Mutating a nanobody against the flagellar export chaperone FliS

The target is the flagellar export chaperone FliS from Acidobacteriota.

Target sequence: MAYTNSYLEHEVLGATRVELVKILYRSAIEAIAHARRHLKNGEIRERSRQISKAWDILAELNRSLDHMQAGELARSLCELYVYLQNRLLEANAAQSDEPLAEAELLLNTLAEAWNQLPDIDCTY

Starting nanobody, numbered sequentially along the chain: QVQLQESGGGLVQAGSSLRLACAATGSTFSILAMGWYRQAPGKQRGMVAIIRANGETLYADSVKGRFTISRDNAKNTVYLQMNSLKPEDTATYYCHALAINVGPSVLNGENYWGQGTQVTVSS

Predicted starting complex, target first:
């Protein structure tokens, strides 16, 4: 079914922009957690696949930062997402866990903050 | 609108200790995490230690067991206790904070950096 991109597979949900961002955070965090397990187990191809997935999700988060919405605040998050993308590449090249642990911690921190924004989730 | 002020850097001999402090000012923010990053000449800026508001910490492998990050209950100040310093620890140390803006309808996080404080460890 090559035509389904014109509406989301989630047409019954009516997701808000905030909910989409939360989904992207969860997906990125899960990919990083998988990459950390694959790294520990020496599963290089699967580690690289999960790192690439997380990298792509950060790129999507960066695109969703429409700077017209936030101006200078969007620039701050853009810098963080680009920083984390570089850390993911470093982890893959060096086969190192530390950059993955850093990315996971920072993304979890942001995800928890998104969950604490009451006027976006349900206050209307 | 968070401002970060670092202090405590200096020149010390190998094996010595230093304590860095970073105070976050600029009210009406929730500070989600604070941390320290460092950059030596010719190298990329790298994470040293992070502490979340809930007390969870993360350390770079190169500093585990020697450095301790902590928060002051007097608010918005983070410390880095650096023990058993080595020449390799020589760098500019930058304070980092991740915070929420009070006007929550736009974005959930902001990324702030200090100006840096120099730590030099001589052999």
């Amino acid at each position: 079914m090559a035509y389904t991109n014109s509406y989301l597979e989630h047409e019954v949900l009516g997701a808000t922009r905030v909910e989409l961002v939360k989904i992207l955070y969860r997906s990125a965090i899960e990919a990083i957690a998988h990459a950390r397990r694959h790294l520990k187990n020496g599963e290089i191809r699967e580690r690289s696949r999960q790192i690439s997935k997380a990298w792509d999700i950060l790129a999507e988060l960066n695109r969703s930062l429409d700077h017209m919405q936030a101006g200078e605040l969007a620039r701050s998050l853009c810098e963080l997402y680009v920083y984390l993308q570089n850390r993911l590449l470093e982890a893959n090249a060096a086969q190192s866990d530390e950059p993955l642990a850093e990315a996971e911690l920072l993304l979890n921190t942001l995800a928890e903050a998104w969950n604490q924004l009451p006027d976006i989730d349900c206050t209307y | 609108q968070v401002q970060l002020q670092e202090s405590g850097g200096g020149l010390v001999q190998a094996g010595s200790s230093l304590r860095l402090a970073c105070a976050a000012t600029g009210s009406t923010f929730s500070i989600l995490a604070m941390g320290w990053y460092r950059q030596a000449p010719g190298k990329q800026r790298g994470m040293v230690a992070i502490i979340r508001a809930n007390g969870e910490t993360l350390y770079a492998d190169s500093v585990k067991g020697r450095f301790t990050i902590s928060r002051d209950n007097a608010k918005n100040t983070v410390y880095l206790q650096m023990n058993s310093l080595k020449p390799e620890d020589t760098a500019t140390y930058y304070c980092h904070a991740l915070a929420i803006n009070v006007g929550p309808s736009v974005l959930n996080g902001e990324n702030y950096w200090g100006q840096g404080t120099q730590v030099t460890v001589s052999s």

All structures and changes in binding described here come from computation, not from measurement.

The first mutant pairs R52L with G109T and is predicted to bind more weakly. In the starting design, Arg52 of CDR2 lies against the target's Leu105, hydrogen bonds to its Thr109 and forms a salt bridge with its Glu112. Gly109 of CDR3 only grazes the target. The mutant cannot be placed reliably, so its contacts are unknown. Leucine can make neither of the arginine's polar interactions, a plausible cost, though the threonine may contribute. The starting sequence remains the working design.

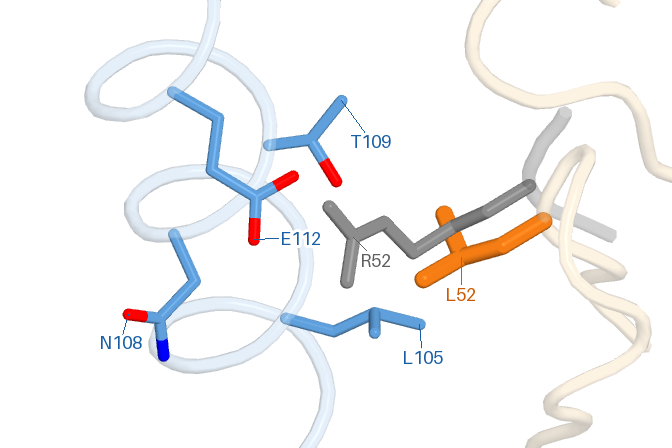
R52L near the target's Leu105, Asn108, Thr109 and Glu112, with the old side chain gray, the new one orange and target residues blue. Only one of the repeated predictions is pictured each time, with dashes for its possible hydrogen bonds; only those that persist from model to model count as bonds in the text.

Combining I50Y with N108Y is predicted to be damaging. Ile50 in CDR2 rests on the target's Leu105 and Leu106, while Asn108 in CDR3 brushes its Trp114. Again no dependable structure emerges. Either tyrosine might be too bulky for its site, and neither is kept.

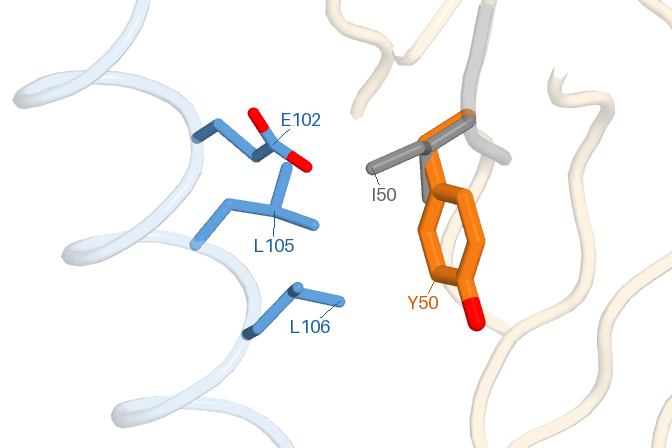
I50Y with the target's Glu102, Leu105 and Leu106.

With A33L and T57I, the nanobody is predicted to bind much more tightly. Ala33 in CDR1 hardly reaches the target's Thr109, whereas the longer leucine packs against its Leu106. Nearby, the binder's Ile50 and Leu58 give up contacts with the target's Leu106 and Leu105, respectively, and Arg52 settles against its Thr109. Position 57 in CDR2 has no lasting contact before or after, so the new hydrophobic pairing is the likelier explanation, although this mutant cannot separate the two. Both mutations enter the working design.

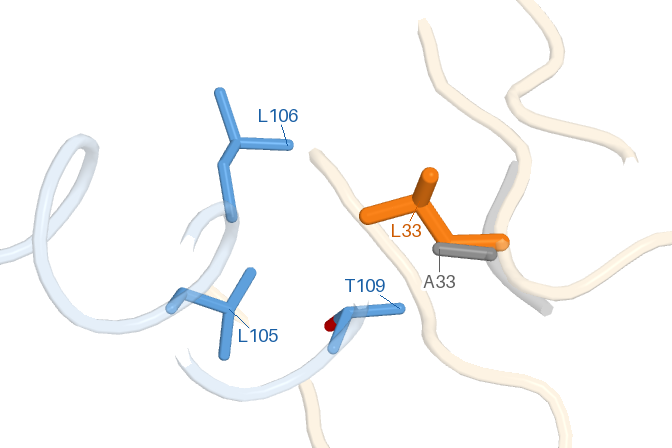
A33L with the target's Leu105, Leu106 and Thr109.

L98T and L107V, both in CDR3, are together predicted to be severely damaging. The binder's Leu98 lies against the target's Leu110, but threonine meets its Thr109 instead. Leu107 lightly touches the target's Leu73 and Leu117, and valine retains only the latter contact. The binder's Asn111 also loses a hydrogen bond with the target's Ser76. Shortening two hydrophobic side chains probably leaves this leucine-rich surface less well covered, and the pair is dropped.

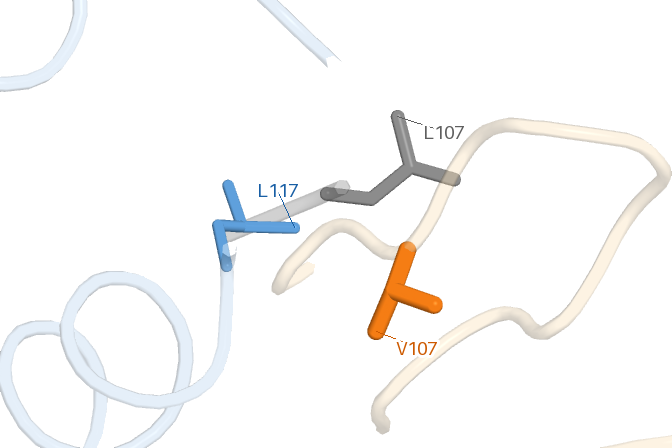
L107V beside the target's Leu117, with the old binder laid onto the new pose.

E56P in CDR2 is predicted to weaken binding. Glu56 leans on the target's Leu105, presumably through the nonpolar part of its side chain, and proline scarcely reaches it. The binder's Leu58 regains contact with that leucine, apparently without making up the loss. Proline may also strain the loop. Glu56 stays.

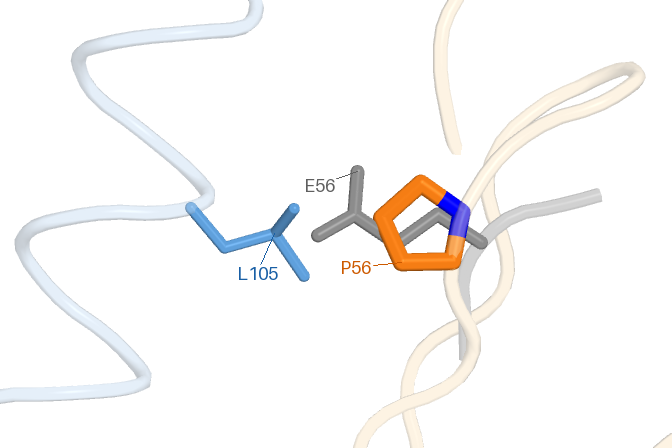
E56P beside the target's Leu105.

Next comes L98R with L107V, a mutant predicted to bind far more weakly. It has no trustworthy pose to inspect. Putting a charge where the binder's Leu98 meets the target's Leu110 could be costly, but both mutants at position 98 also carry L107V, so the damage cannot be assigned to either site. The working design keeps both leucines.

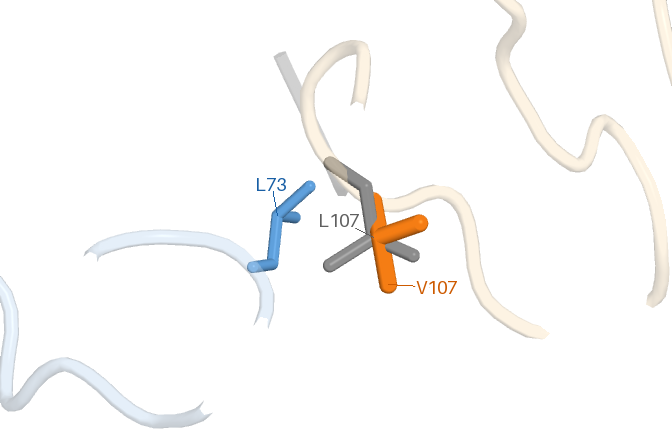
L107V near the target's Leu73, with the mutant laid onto the earlier design's pose.

E110A in CDR3 is predicted to be advantageous. The glutamate only skims the target's Leu73 and Ser76, and alanine skims these and Leu77. The binder's Leu107 now packs against the target's Leu117, while Arg52 loses its packing against Thr109 on the target. Removing a charge that has no evident partner beside a hydrophobic surface may let the loop sit more comfortably. Ala110 is carried forward.

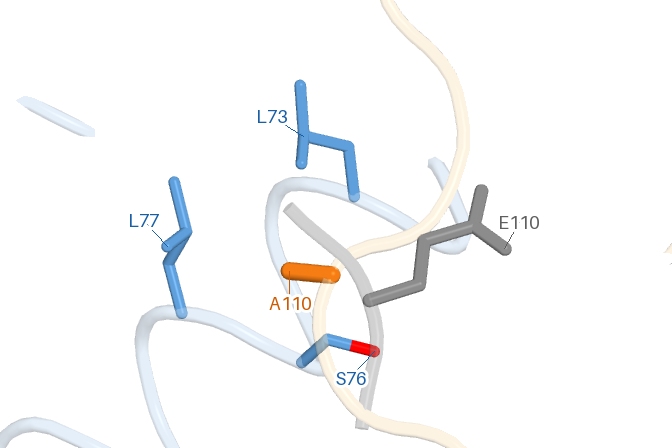
E110A with the target's Leu73, Ser76 and Leu77.

Tighter binding is predicted for L32P in CDR1. Leucine and proline both rest on the target's Thr109, so the direct contact explains little. Elsewhere, the binder's Arg52 recovers its packing on that threonine, and Gly109 forms a backbone-to-backbone hydrogen bond with the target's Leu73. The binder's Leu33 and Leu98 lose contact with the target's Leu105 and Thr109, respectively. Proline restricts the backbone and may hold CDR1 in a suitable shape. It joins the working design.

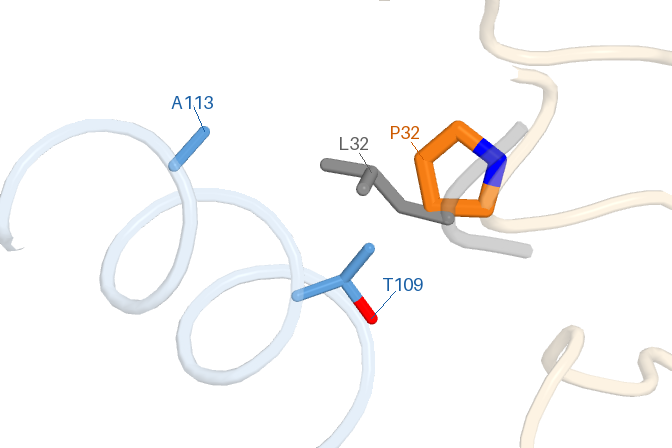
L32P with the target's Thr109 and Ala113.

The mutant carrying R52S and V102N is predicted to bind much more weakly. Serine keeps none of Arg52's interactions with the target's Leu105, Thr109 and Glu112. In CDR3, Val102 covers the target's Ala113, Gln116 and Leu117, whereas the polar asparagine meets only Leu117. The backbone hydrogen bond from the binder's Gly109 disappears too. Both substitutions shed contacts, so each may share in the loss, and neither is retained.

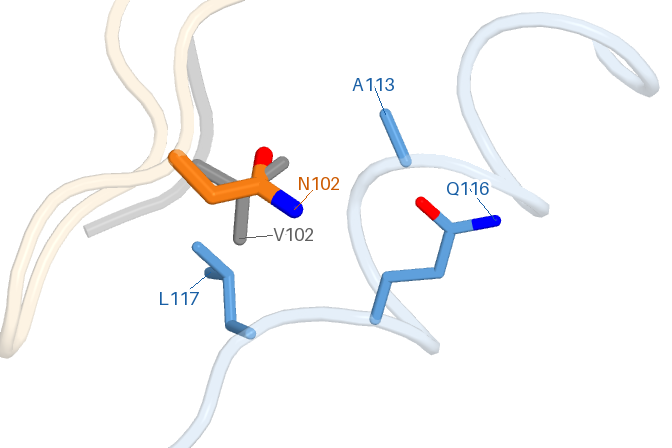
V102N with the target's Ala113, Gln116 and Leu117.

L58A together with G109I is predicted to be advantageous. In CDR2, alanine preserves Leu58's contact with the target's Ala101 but not with its Glu102, which the binder's Ile50 now meets. In CDR3, isoleucine trades Gly109's backbone hydrogen bond to the target's Leu73 for one to its Ser76, and adds packing against its Leu73 and Leu110. The binder's Leu98 comes away from that same Leu110, and its framework Asp61 gains a hydrogen bond to the target's Ser96. Filling hydrophobic space where glycine has no side chain is an appealing explanation, though unproven in a double mutant. The working design takes both.

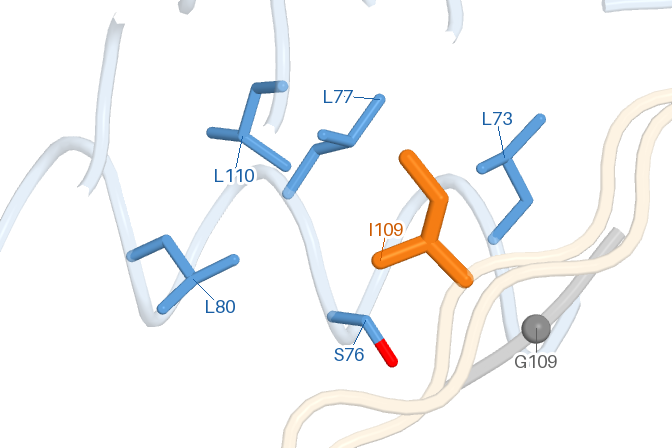
G109I among the target's Leu73, Ser76, Leu77, Leu80 and Leu110.

L107I is predicted to be tolerated, with binding about the same. The binder's Leu107 by now packs against the target's Leu73, Trp114 and Leu117. Isoleucine holds the latter two and exchanges Leu73 for Ala113, suggesting that either shape serves at this size and hydrophobicity. Leucine stays in place.

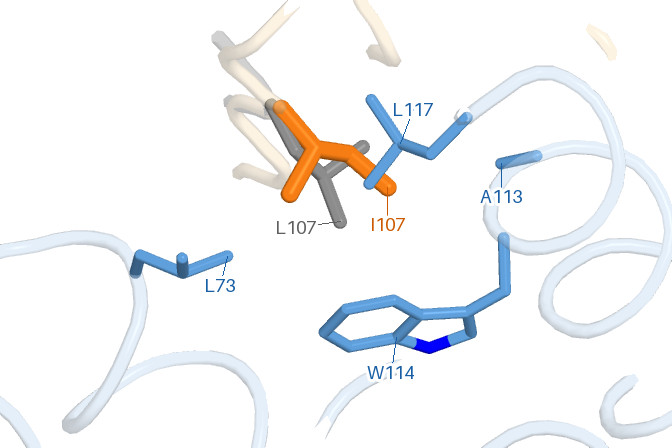
L107I with the target's Leu73, Ala113, Trp114 and Leu117.

At the same position, L107S is predicted to be damaging. Serine loses the target's Leu73 and Trp114 and only brushes its Leu117. The binder's Val102 also lets go of the target's Ala113, Gln116 and Leu117, although its Leu98 and Ile100 pick up contacts. Set beside the isoleucine result, this suggests that a large nonpolar residue helps anchor this part of CDR3. The serine is discarded.

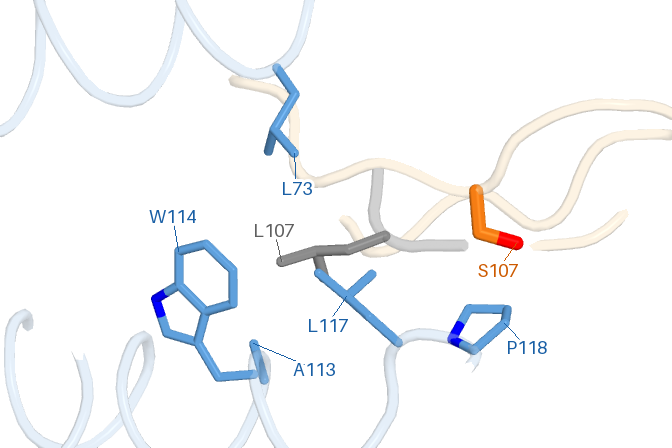
L107S with the target's Leu73, Ala113, Trp114, Leu117 and Pro118.

Weaker binding is predicted for L33N. Asparagine leaves the target's Leu106 and instead touches and hydrogen bonds to its Thr109. The new polar interaction apparently does not repay the loss of leucine-against-leucine packing, so the binder keeps Leu33.

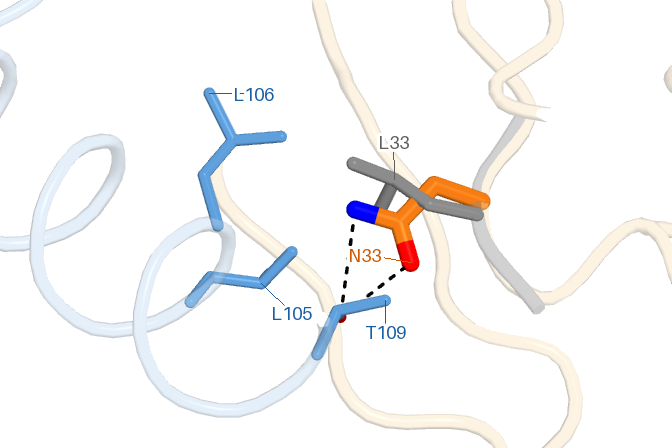
L33N with the target's Leu105, Leu106 and Thr109.

L33G is predicted to be highly damaging. Glycine loses the target's Leu106 and makes no persistent contact in its place. In CDR3, Leu107, Ala110 and Asn111 also separate from the target's Leu117, Glu72 and Leu80, respectively. An unfilled space and a more flexible backbone may unsettle the wider interface. Leu33 again stays.

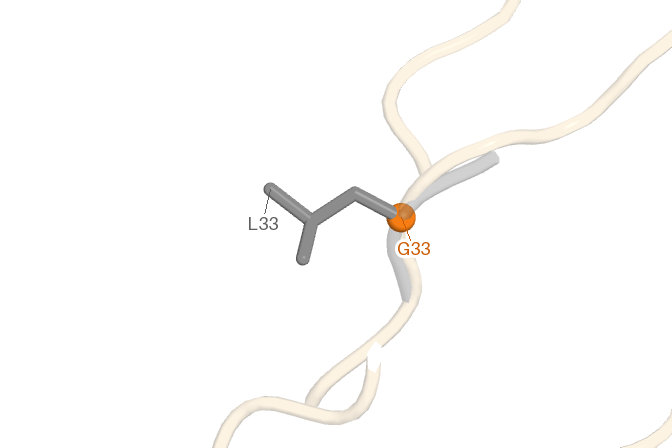
L33G, with the old binder laid onto the new pose and no target residue close enough to draw.

S105E in CDR3 is predicted to make no appreciable difference. Serine grazes the target's Cys122 and Thr123, and glutamate grazes its Tyr124. This position seems too peripheral for the added charge to matter, and the mutation is not adopted.

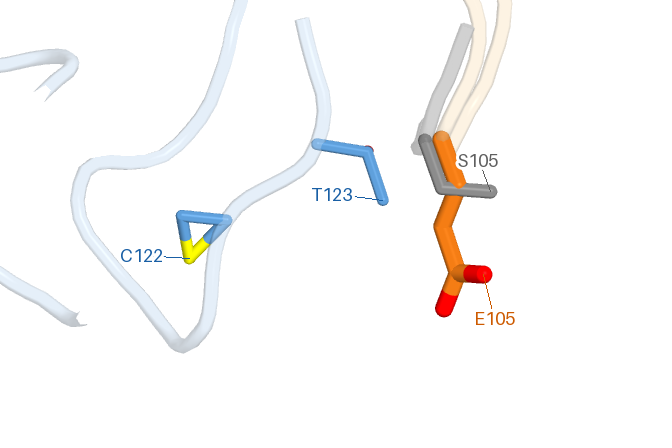
S105E near the target's Cys122 and Thr123.

The best design overall carries L32P, A33L, T57I, L58A, G109I and E110A. It has a confidently modelled interface and is predicted to bind much more tightly than the starting nanobody.

Final sequence: QVQLQESGGGLVQAGSSLRLACAATGSTFSIPLMGWYRQAPGKQRGMVAIIRANGEIAYADSVKGRFTISRDNAKNTVYLQMNSLKPEDTATYYCHALAINVGPSVLNIANYWGQGTQVTVSS

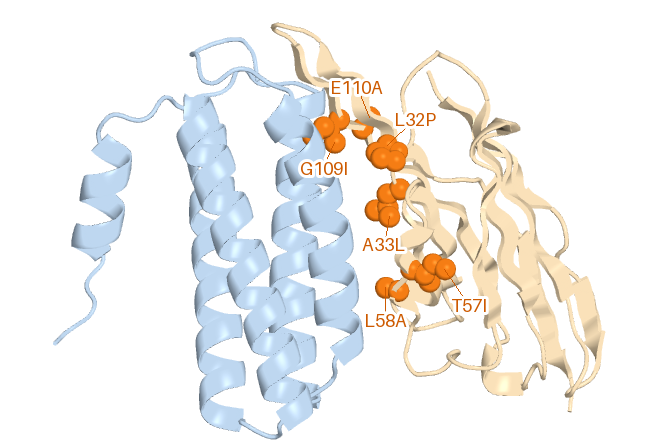
The final complex, with the target pale blue, the binder pale orange and side chains that differ from the start as orange spheres.

Against FliS, the predictions favor nonpolar side chains that cover its helical, leucine-rich surface. Single mutations give the clearest support to binder Leu33, which meets the target's Leu106, and to leucine or isoleucine at binder position 107, against its Trp114 and Leu117. Double mutants suggest keeping the binder's Ile50, Leu98, Val102 and Ile109. Proline at binder position 32 and a small, uncharged residue at 110 are also favored.

Polar residues appear most useful where they have partners. The binder's Arg52 pairs with the target's Thr109 and Glu112, although it is never replaced alone, and its framework Tyr37 and Asp61 hydrogen bond to the target's Glu102 and Ser96. The predictions argue against glycine or asparagine at binder position 33, serine at 107 and proline at 56, while the peripheral position 105 accepts either serine or glutamate.